The chemical problem at this site was to cover a surface where aromatic and aliphatic side chains mingle with charged groups and exposed loop backbone, burying the greasy parts without leaving polar groups unpartnered. The target was an HTH merR-type domain-containing protein from Actinoplanes ferrugineus, possibly a single domain of it.

Target sequence: MRGTVAVAWSITEVAQMAGVTSRTLRHYDAIGLLTPAYLGANGYRFYEQPQMLHRDRVEALRVHQEWLRTEQQRLARLAATVARTIKHLDLQLLRSGVAPEAPEALDVIAEHHRAVARHWSPDTASYAGLGEMYLSDPQYRARYDVQDPALAQYYRDAITAFAQQRLN

Starting binder sequence: SLEEEEKILKPRFRIHRIMFQDSLKKYDEAVANAGDPESEAYIEELKAFIQYAFEEMLIIRQQLRELAARQ

Here is the predicted structure of the unmutated complex.
Amino acid sequence: MRGTVAVAWSITEVAQMAGVTSRTLRHYDAIGLLTPAYLGANGYRFYEQPQMLHRDRVEALRVHQEWLRTEQQRLARLAATVARTIKHLDLQLLRSGVAPEAPEALDVIAEHHRAVARHWSPDTASYAGLGEMYLSDPQYRARYDVQDPALAQYYRDAITAFAQQRLN
Amino acid sequence: SLEEEEKILKPRFRIHRIMFQDSLKKYDEAVANAGDPESEAYIEELKAFIQYAFEEMLIIRQQLRELAARQ
């Protein structure tokens, strides 16, 4: 429909999709962690995804600049958490013919795992699933393909081997 | 195809939900034990990550809803 600014989620919908309670979401609002976009007439909380479209020229420019800032922060957090290891050591190992399950490759993945573990603690299945996403999801795969077309497969294989050998 | 898009979006959503839930646990633990500047810097780092994972869940859930409406 007219979804320019209308994509809003009630606190009940967010609780259901996120697997937390509405009481938990209200707590995180109160401490400033997860702030709703607006309150309805009866005080009911609504959450919105980031918006990229605008209603007028001045507002469009301001929101575009804010979107760029938000996207840069999101990419920096993602790069610091999941992509940092790839730039130097994984490419060298891949191009030198080192098997993805070899100790050298697993040691590089260990650095990636430590970076991820700062923020969330994936078990064997979740960490292997992250690696699978790097290969199978075009949004994530594209970052590896621009460096070397074999890199996404190599990285997924190394992550899977790491998860099986060191996180069991 | 619609089935191919679903096979991409559902795992993407699931991983971000796990990220969100786990990082919330780390945030609560970090806040409970806070007392120095390094702990406060880490808490701010976790907050940014939690907000990232939360925003991603909302985006992906909307994409899944739009995909389902096309079937």

The binder was a 71-residue minibinder that presented two helices to the target. Each variant was built on the best design so far, the template, and compared with it. All structures and outcomes were computational predictions, evaluated at the interface, and none was measured.

The replacement I15Y, in the binder's first helix, was predicted to be severely damaging. Ile15 had nestled against the target's Gly129, Leu130 and Met133, whereas tyrosine kept only Met133. The binder settled in a different position and its Arg12 lost a salt bridge to target Asp137, suggesting that the ring was too bulky for this spot.

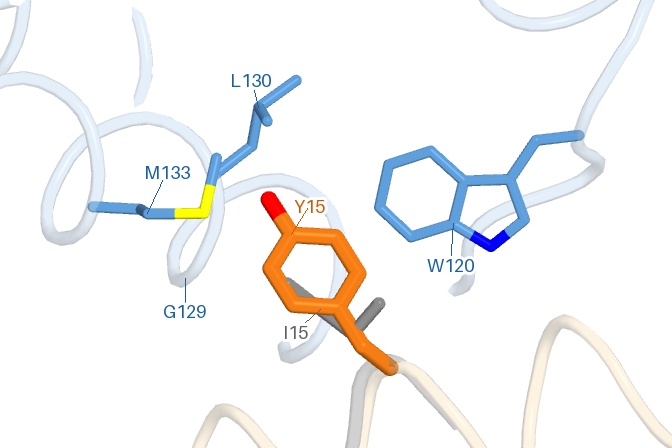
I15Y near target Trp120, Gly129, Leu130 and Met133, with the old binder overlaid on the new pose, the old side chain gray, the new one orange and target residues blue. Each close-up shows one of several predicted models, with close polar atoms joined by dashes; the text counts only contacts that most of the models share.

Y52F, in the second helix, was predicted to be tolerated. The tyrosine had only grazed the target's Arg74, Leu78 and Tyr140, and phenylalanine rested against Leu78. The hydroxyl apparently contributed little, and the template was unchanged.

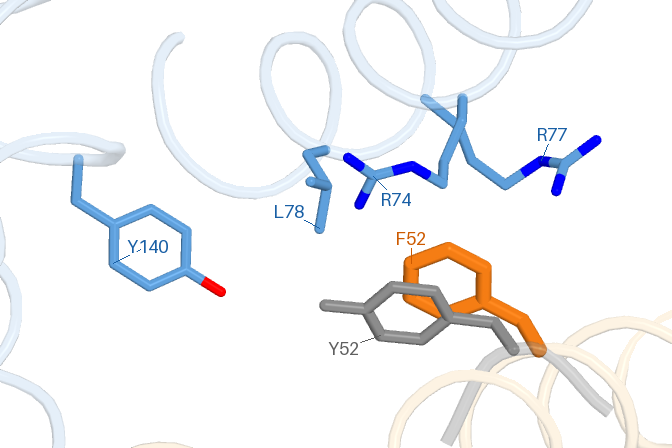
Y52F with target Arg74, Arg77, Leu78 and Tyr140.

P11H was expected to enhance affinity. Proline had made no persistent contact from its place in the first helix, but histidine lay against the target's Gly129 and Met133 and hydrogen-bonded to the Gly129 backbone. Glycine leaves its main chain accessible, which probably suited a flat, polar ring, and removing proline may also have eased the helix. This variant became the template.

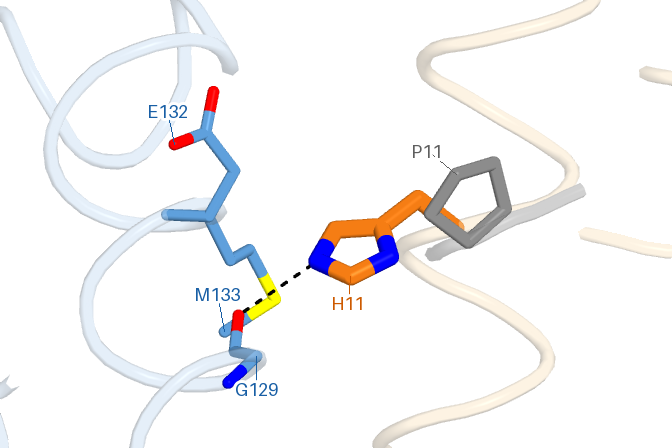
P11H with target Gly129, Glu132 and Met133.

The combination H11I, F13Y and E66Q scored far below the template. Isoleucine could not make the histidine's hydrogen bond and hardly reached target Gly129. Binder Tyr13 traded side-chain packing against target Met17 for a bond to its backbone, while position 66 stayed clear of the interface. Losing His11 was a plausible cause, though the effects could not be separated.

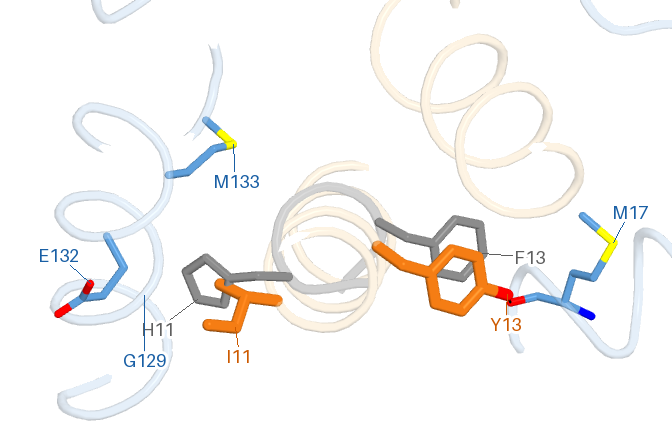
H11I and F13Y with target Met17, Gly129, Glu132 and Met133.

M19Q was strongly disfavored by the calculation. Glutamine lay against the target's Trp120 as methionine had, but farther along the first helix binder His16 lost its hydrogen bond to target Tyr140, and binder Ile8 and Arg12 lost some packing. The local contact did not explain so large a drop.

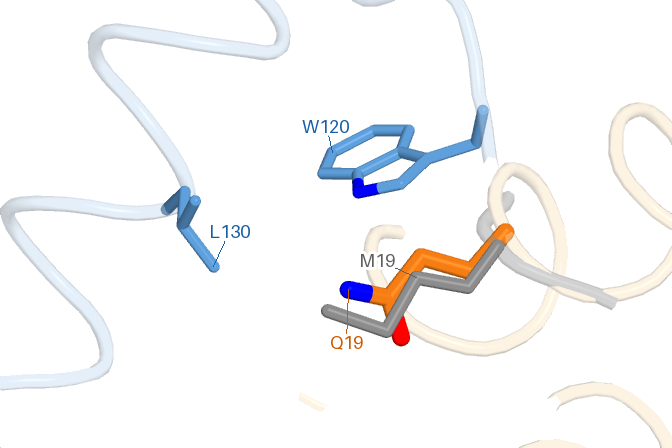
M19Q with target Trp120 and Leu130.

I59E scored level with the template and was not adopted. On the second helix, nonpolar contact with the target's Gln49 gave way to a hydrogen bond with the same residue. An amide side chain can accept either kind of partner, and the exchange appeared to be even.

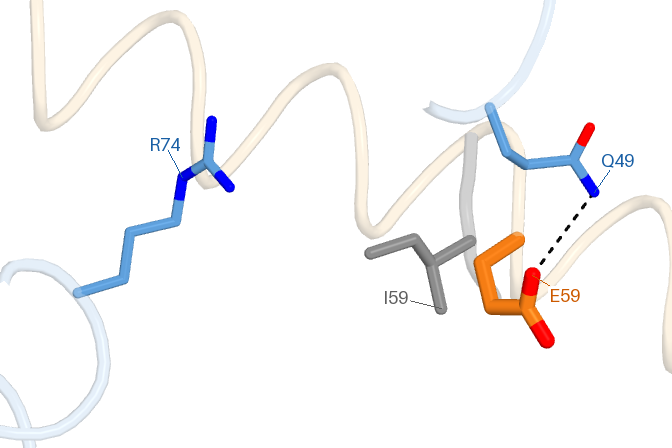
I59E with target Gln49 and Arg74.

Together, L24K, F49L and E55T were expected to reduce affinity sharply. Binder Lys24 kept target Tyr28 and added Val20 and Thr24, binder Leu49 still met target His119 and Trp120, and binder Thr55 reached target Pro50. Despite these contacts, binder His11 lost its bond to target Gly129. A leucine may have filled the space beside the target's rings less well than phenylalanine, but no single replacement could be blamed.

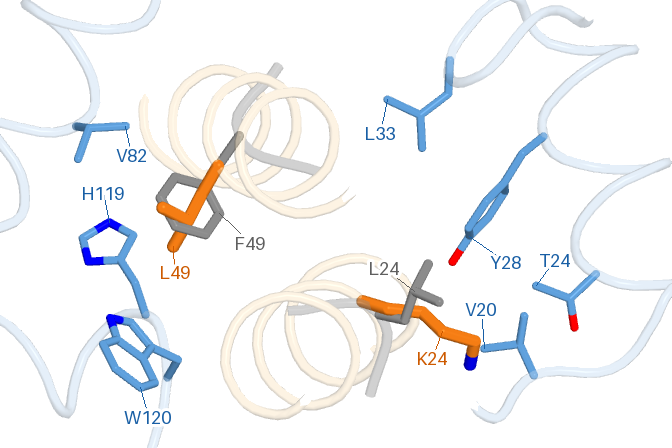
F49L and L24K with target Val20, Thr24, Tyr28, Leu33, His119 and Trp120.

I18E was predicted to be damaging. Isoleucine had leaned on the target's Trp120 and Ser126, and glutamate stayed by the indole while hydrogen-bonding to the serine. However, binder Lys26 lost its bond to the target's Ala117 backbone, and binder Phe49 left Trp120. The new bond probably did not repay the cost of partly burying a carboxylate.

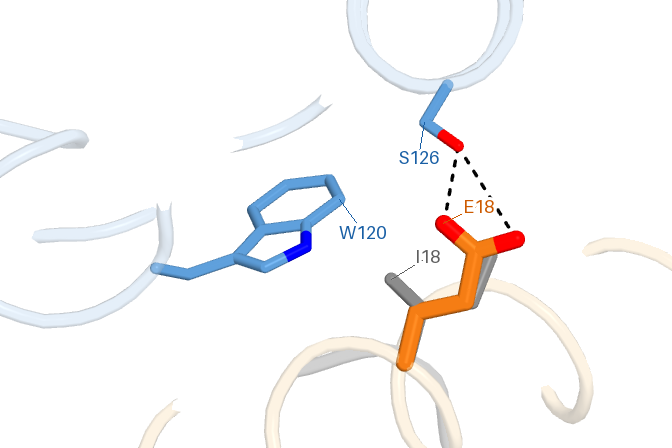
I18E with target Trp120 and Ser126.

A variant carrying I15V, I59V and R65V scored below the template. Binder Val15 retained target Met133 but no longer reached Gly129 or Leu130. The valines at 59 and 65 kept their respective target partners, Gln49 and Trp9, although binder Leu58 slipped off Trp9. Underfilling at position 15 was a reasonable, unproven explanation.

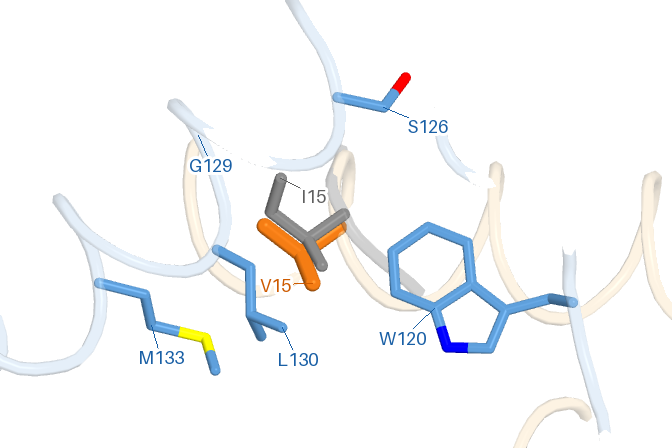
I15V with target Trp120, Ser126, Gly129, Leu130 and Met133.

I15Y with F49T and L58I was heavily disfavored. The binder shifted, bringing its Tyr15 against the target's His64, Trp67 and Leu68, and moving position 49 from target His119 and Trp120 to Trp67. Binder Leu58 had spanned target Trp9, Met17, Tyr47, Glu48 and Gln49, but isoleucine kept only Gln49. Since I15Y alone had displaced the starting binder, this said little about the other replacements.

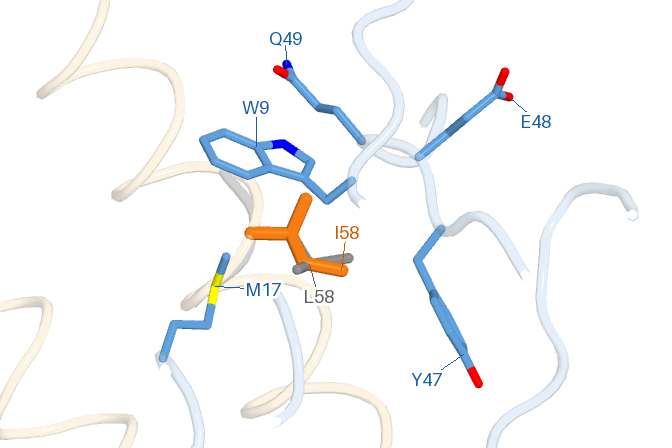
L58I with target Trp9, Met17, Tyr47, Glu48 and Gln49, the old binder overlaid on the new pose.

A48G made no appreciable difference to the calculation. Neither alanine nor glycine at this second-helix position held a lasting contact with the target. Glycine generally weakens a helix, but no penalty showed here, and the template stayed.

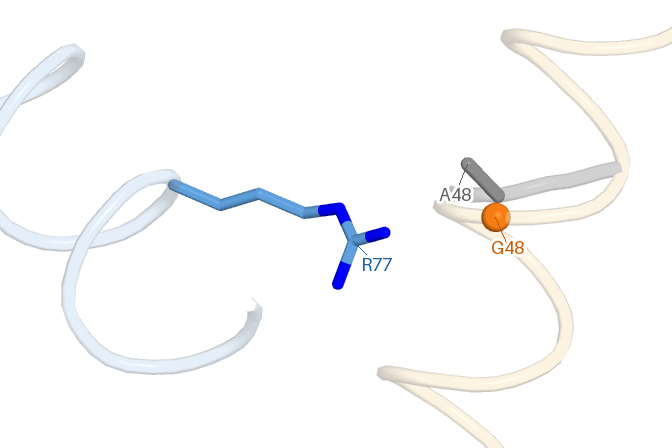
A48G with target Arg77.

R61K was likewise predicted to be tolerated and was not carried forward. Lysine lay along the target's Trp9 and Met17 just as arginine had. A long aliphatic stem with a positive tip seemed sufficient, with no special need for the guanidinium group.

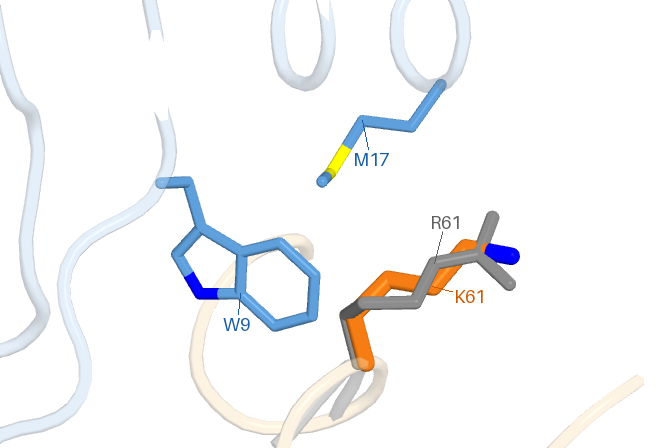
R61K with target Trp9 and Met17.

The combination R12K, D22G and Y52W was predicted to be advantageous. Binder Lys12 preserved the salt bridge to target Asp137, the hydrogen bond to Gln139 and the packing with Met133 and Tyr140. Binder Gly22 largely gave up the aspartate's contact with target Trp120. Binder Trp52 lay against both Arg74 and Arg77 of the target, where tyrosine in the template had engaged only Arg77. A broad indole suits arginine side chains, and removing an acid beside Trp120 might also have helped, but neither was tested alone. All three replacements passed into the new template.

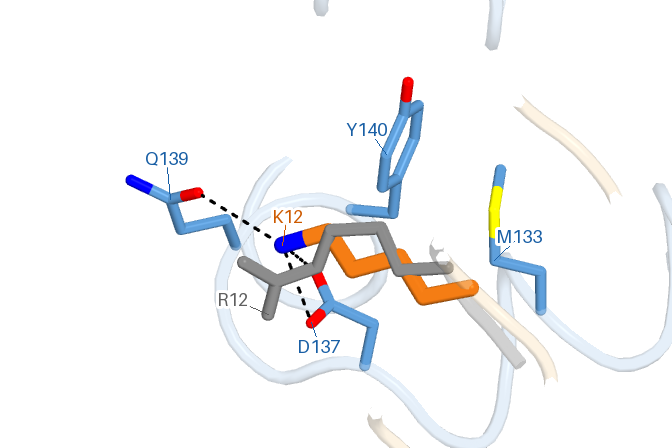
R12K with target Met133, Asp137, Gln139 and Tyr140.

K26F was expected to reduce affinity greatly. The binder's lysine had run along the target's Arg118, His119 and Trp120 and hydrogen-bonded to the Ala117 backbone. Phenylalanine could offer no such bond and ended up merely brushing target Thr85 in a rearranged complex, with binder His11 detached from target Gly129. The lysine had probably helped fix the binder's position.

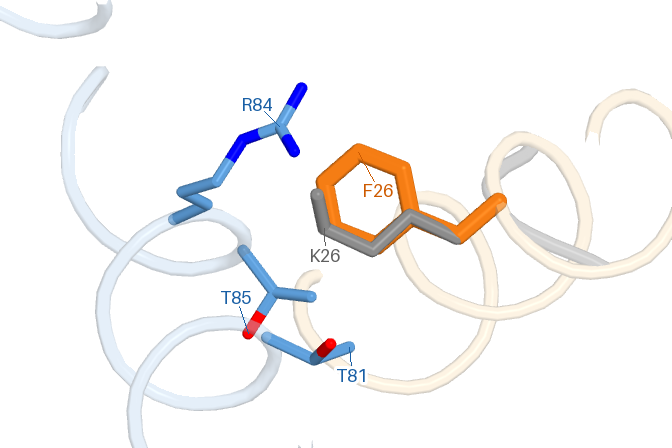
K26F with target Thr81, Arg84 and Thr85, the old binder overlaid on the new pose.

M19Q, made on the newer template, scored about even with it and was not kept. Glutamine again contacted target Trp120, while binder Lys12 and His16 lost their hydrogen bonds to target Gln139 and Tyr140, respectively. Similar losses had accompanied the earlier steep drop, so the penalty seemed to depend on the surrounding sequence in a way the contacts did not reveal.

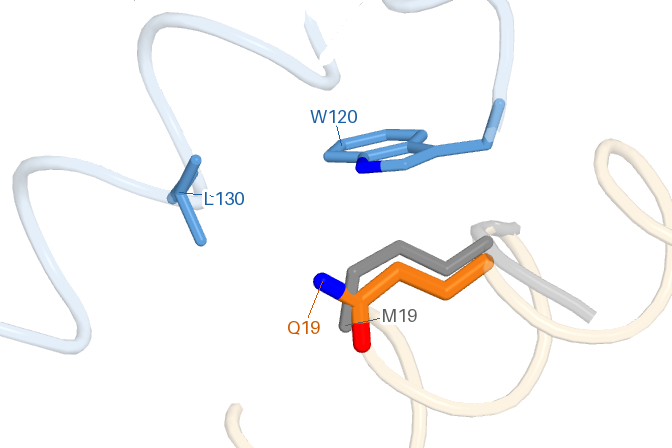
M19Q on the newer template, with target Trp120 and Leu130.

F20Y was neutral in the calculation, leaving the template in place. The ring still sat against the target's Ala18 and Leu34, though binder Tyr27 lost touch with target Ile31. There was apparently room for a hydroxyl, but no reward for it.

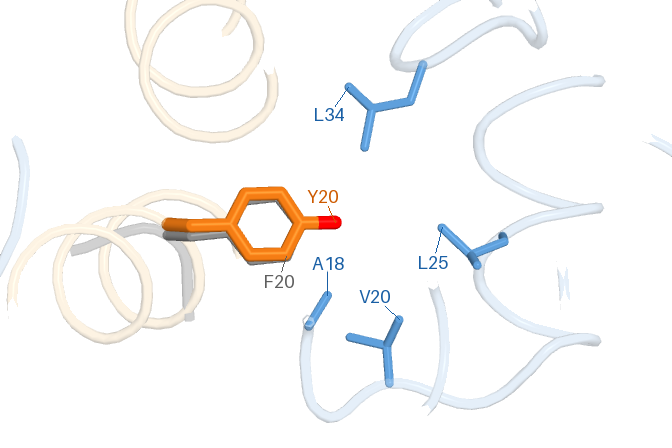
F20Y with target Ala18, Val20, Leu25 and Leu34.

Y27H was predicted to be tolerated but was not retained. Tyrosine had covered the target's Ile31 and Leu33, which the smaller histidine only skimmed, while binder Asp28 gained packing against target Tyr28. This hydrophobic contact therefore looked peripheral.

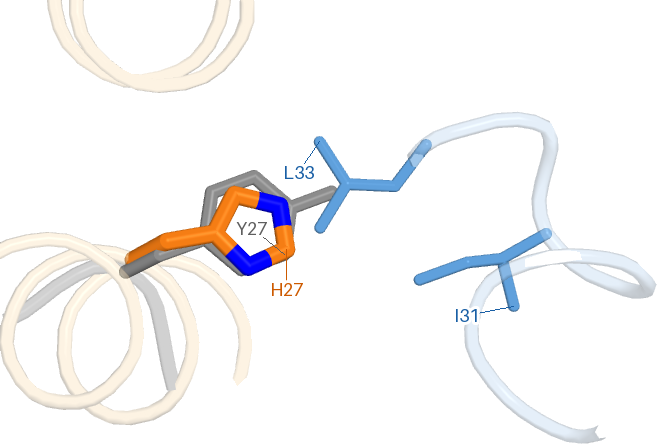
Y27H with target Ile31 and Leu33.

H16K, L24K and K26R together scored below the template. Binder Lys16 kept a hydrogen bond to target Tyr140 but lacked the histidine's packing against that ring and Met133. Binder Lys24 touched target Tyr28 and Leu33. Binder Arg26 kept the bond to the target's Ala117 backbone and added one to Ser121, yet no longer lay along Arg118 or Trp120. Hydrogen bonds may not have compensated for lost packing, although the individual effects were unresolved.

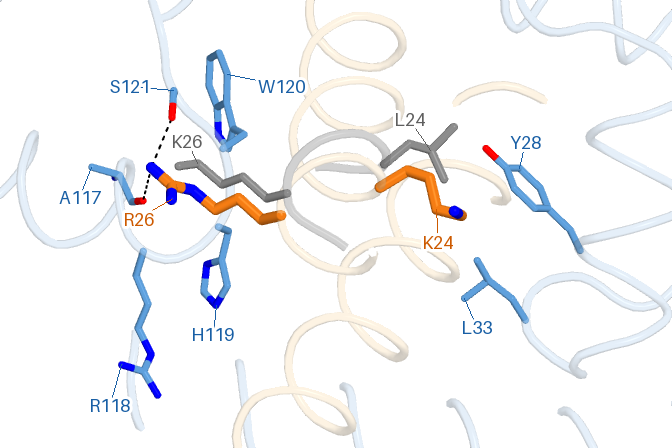
K26R and L24K with target Tyr28, Leu33 and Ala117 through Ser121.

The best design overall therefore carried P11H, R12K, D22G and Y52W. It scored far above the starting binder, and its interface was predicted with confidence.

Final binder sequence: SLEEEEKILKHKFRIHRIMFQGSLKKYDEAVANAGDPESEAYIEELKAFIQWAFEEMLIIRQQLRELAARQ

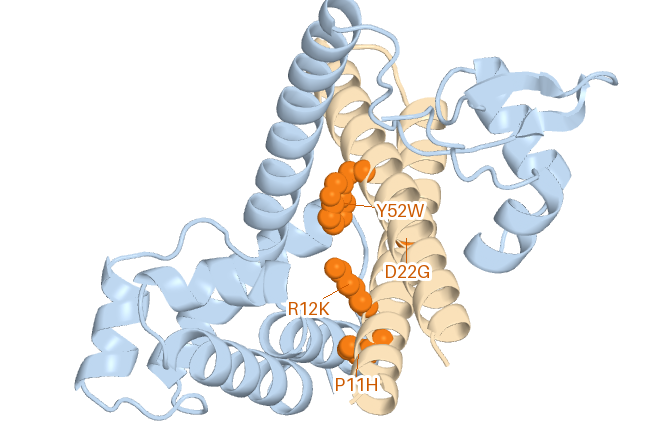
The final complex, with the target pale blue, the binder pale orange and the side chains that differ from the start as orange spheres.

Overall, the predictions favored a close fit between the binder's first helix and the target surface from Gly129 to Tyr140. Binder position 11 did best with histidine, which bonded to the Gly129 backbone, and position 15 with isoleucine, since tyrosine displaced the binder and valine covered less. Lysine or arginine at binder position 12 paired with target Asp137, while binder His16 supplied both packing and a hydrogen bond to target Tyr140.

Around the target's Ala117 to Trp120 stretch, the calculation favored the binder's Lys26 reaching the backbone and its nonpolar Ile18 beside the indole. Methionine was the safer choice at binder position 19, and Phe49 was changed only in disfavored combinations, as was Leu24. On the second helix, the best model placed binder Trp52 against target Arg74 and Arg77, binder Leu58 against target Trp9 and Met17, and binder Phe54 against target Val14, Leu34 and Tyr47, though none of these side chains was tested in isolation.

Binder positions 20, 27, 48, 59 and 61 accepted the single replacements tried. What the predictions argued against was a bulky ring at 15, phenylalanine at 26, a carboxylate at 18 and, less certainly, the loss of histidine's hydrogen bond at 11.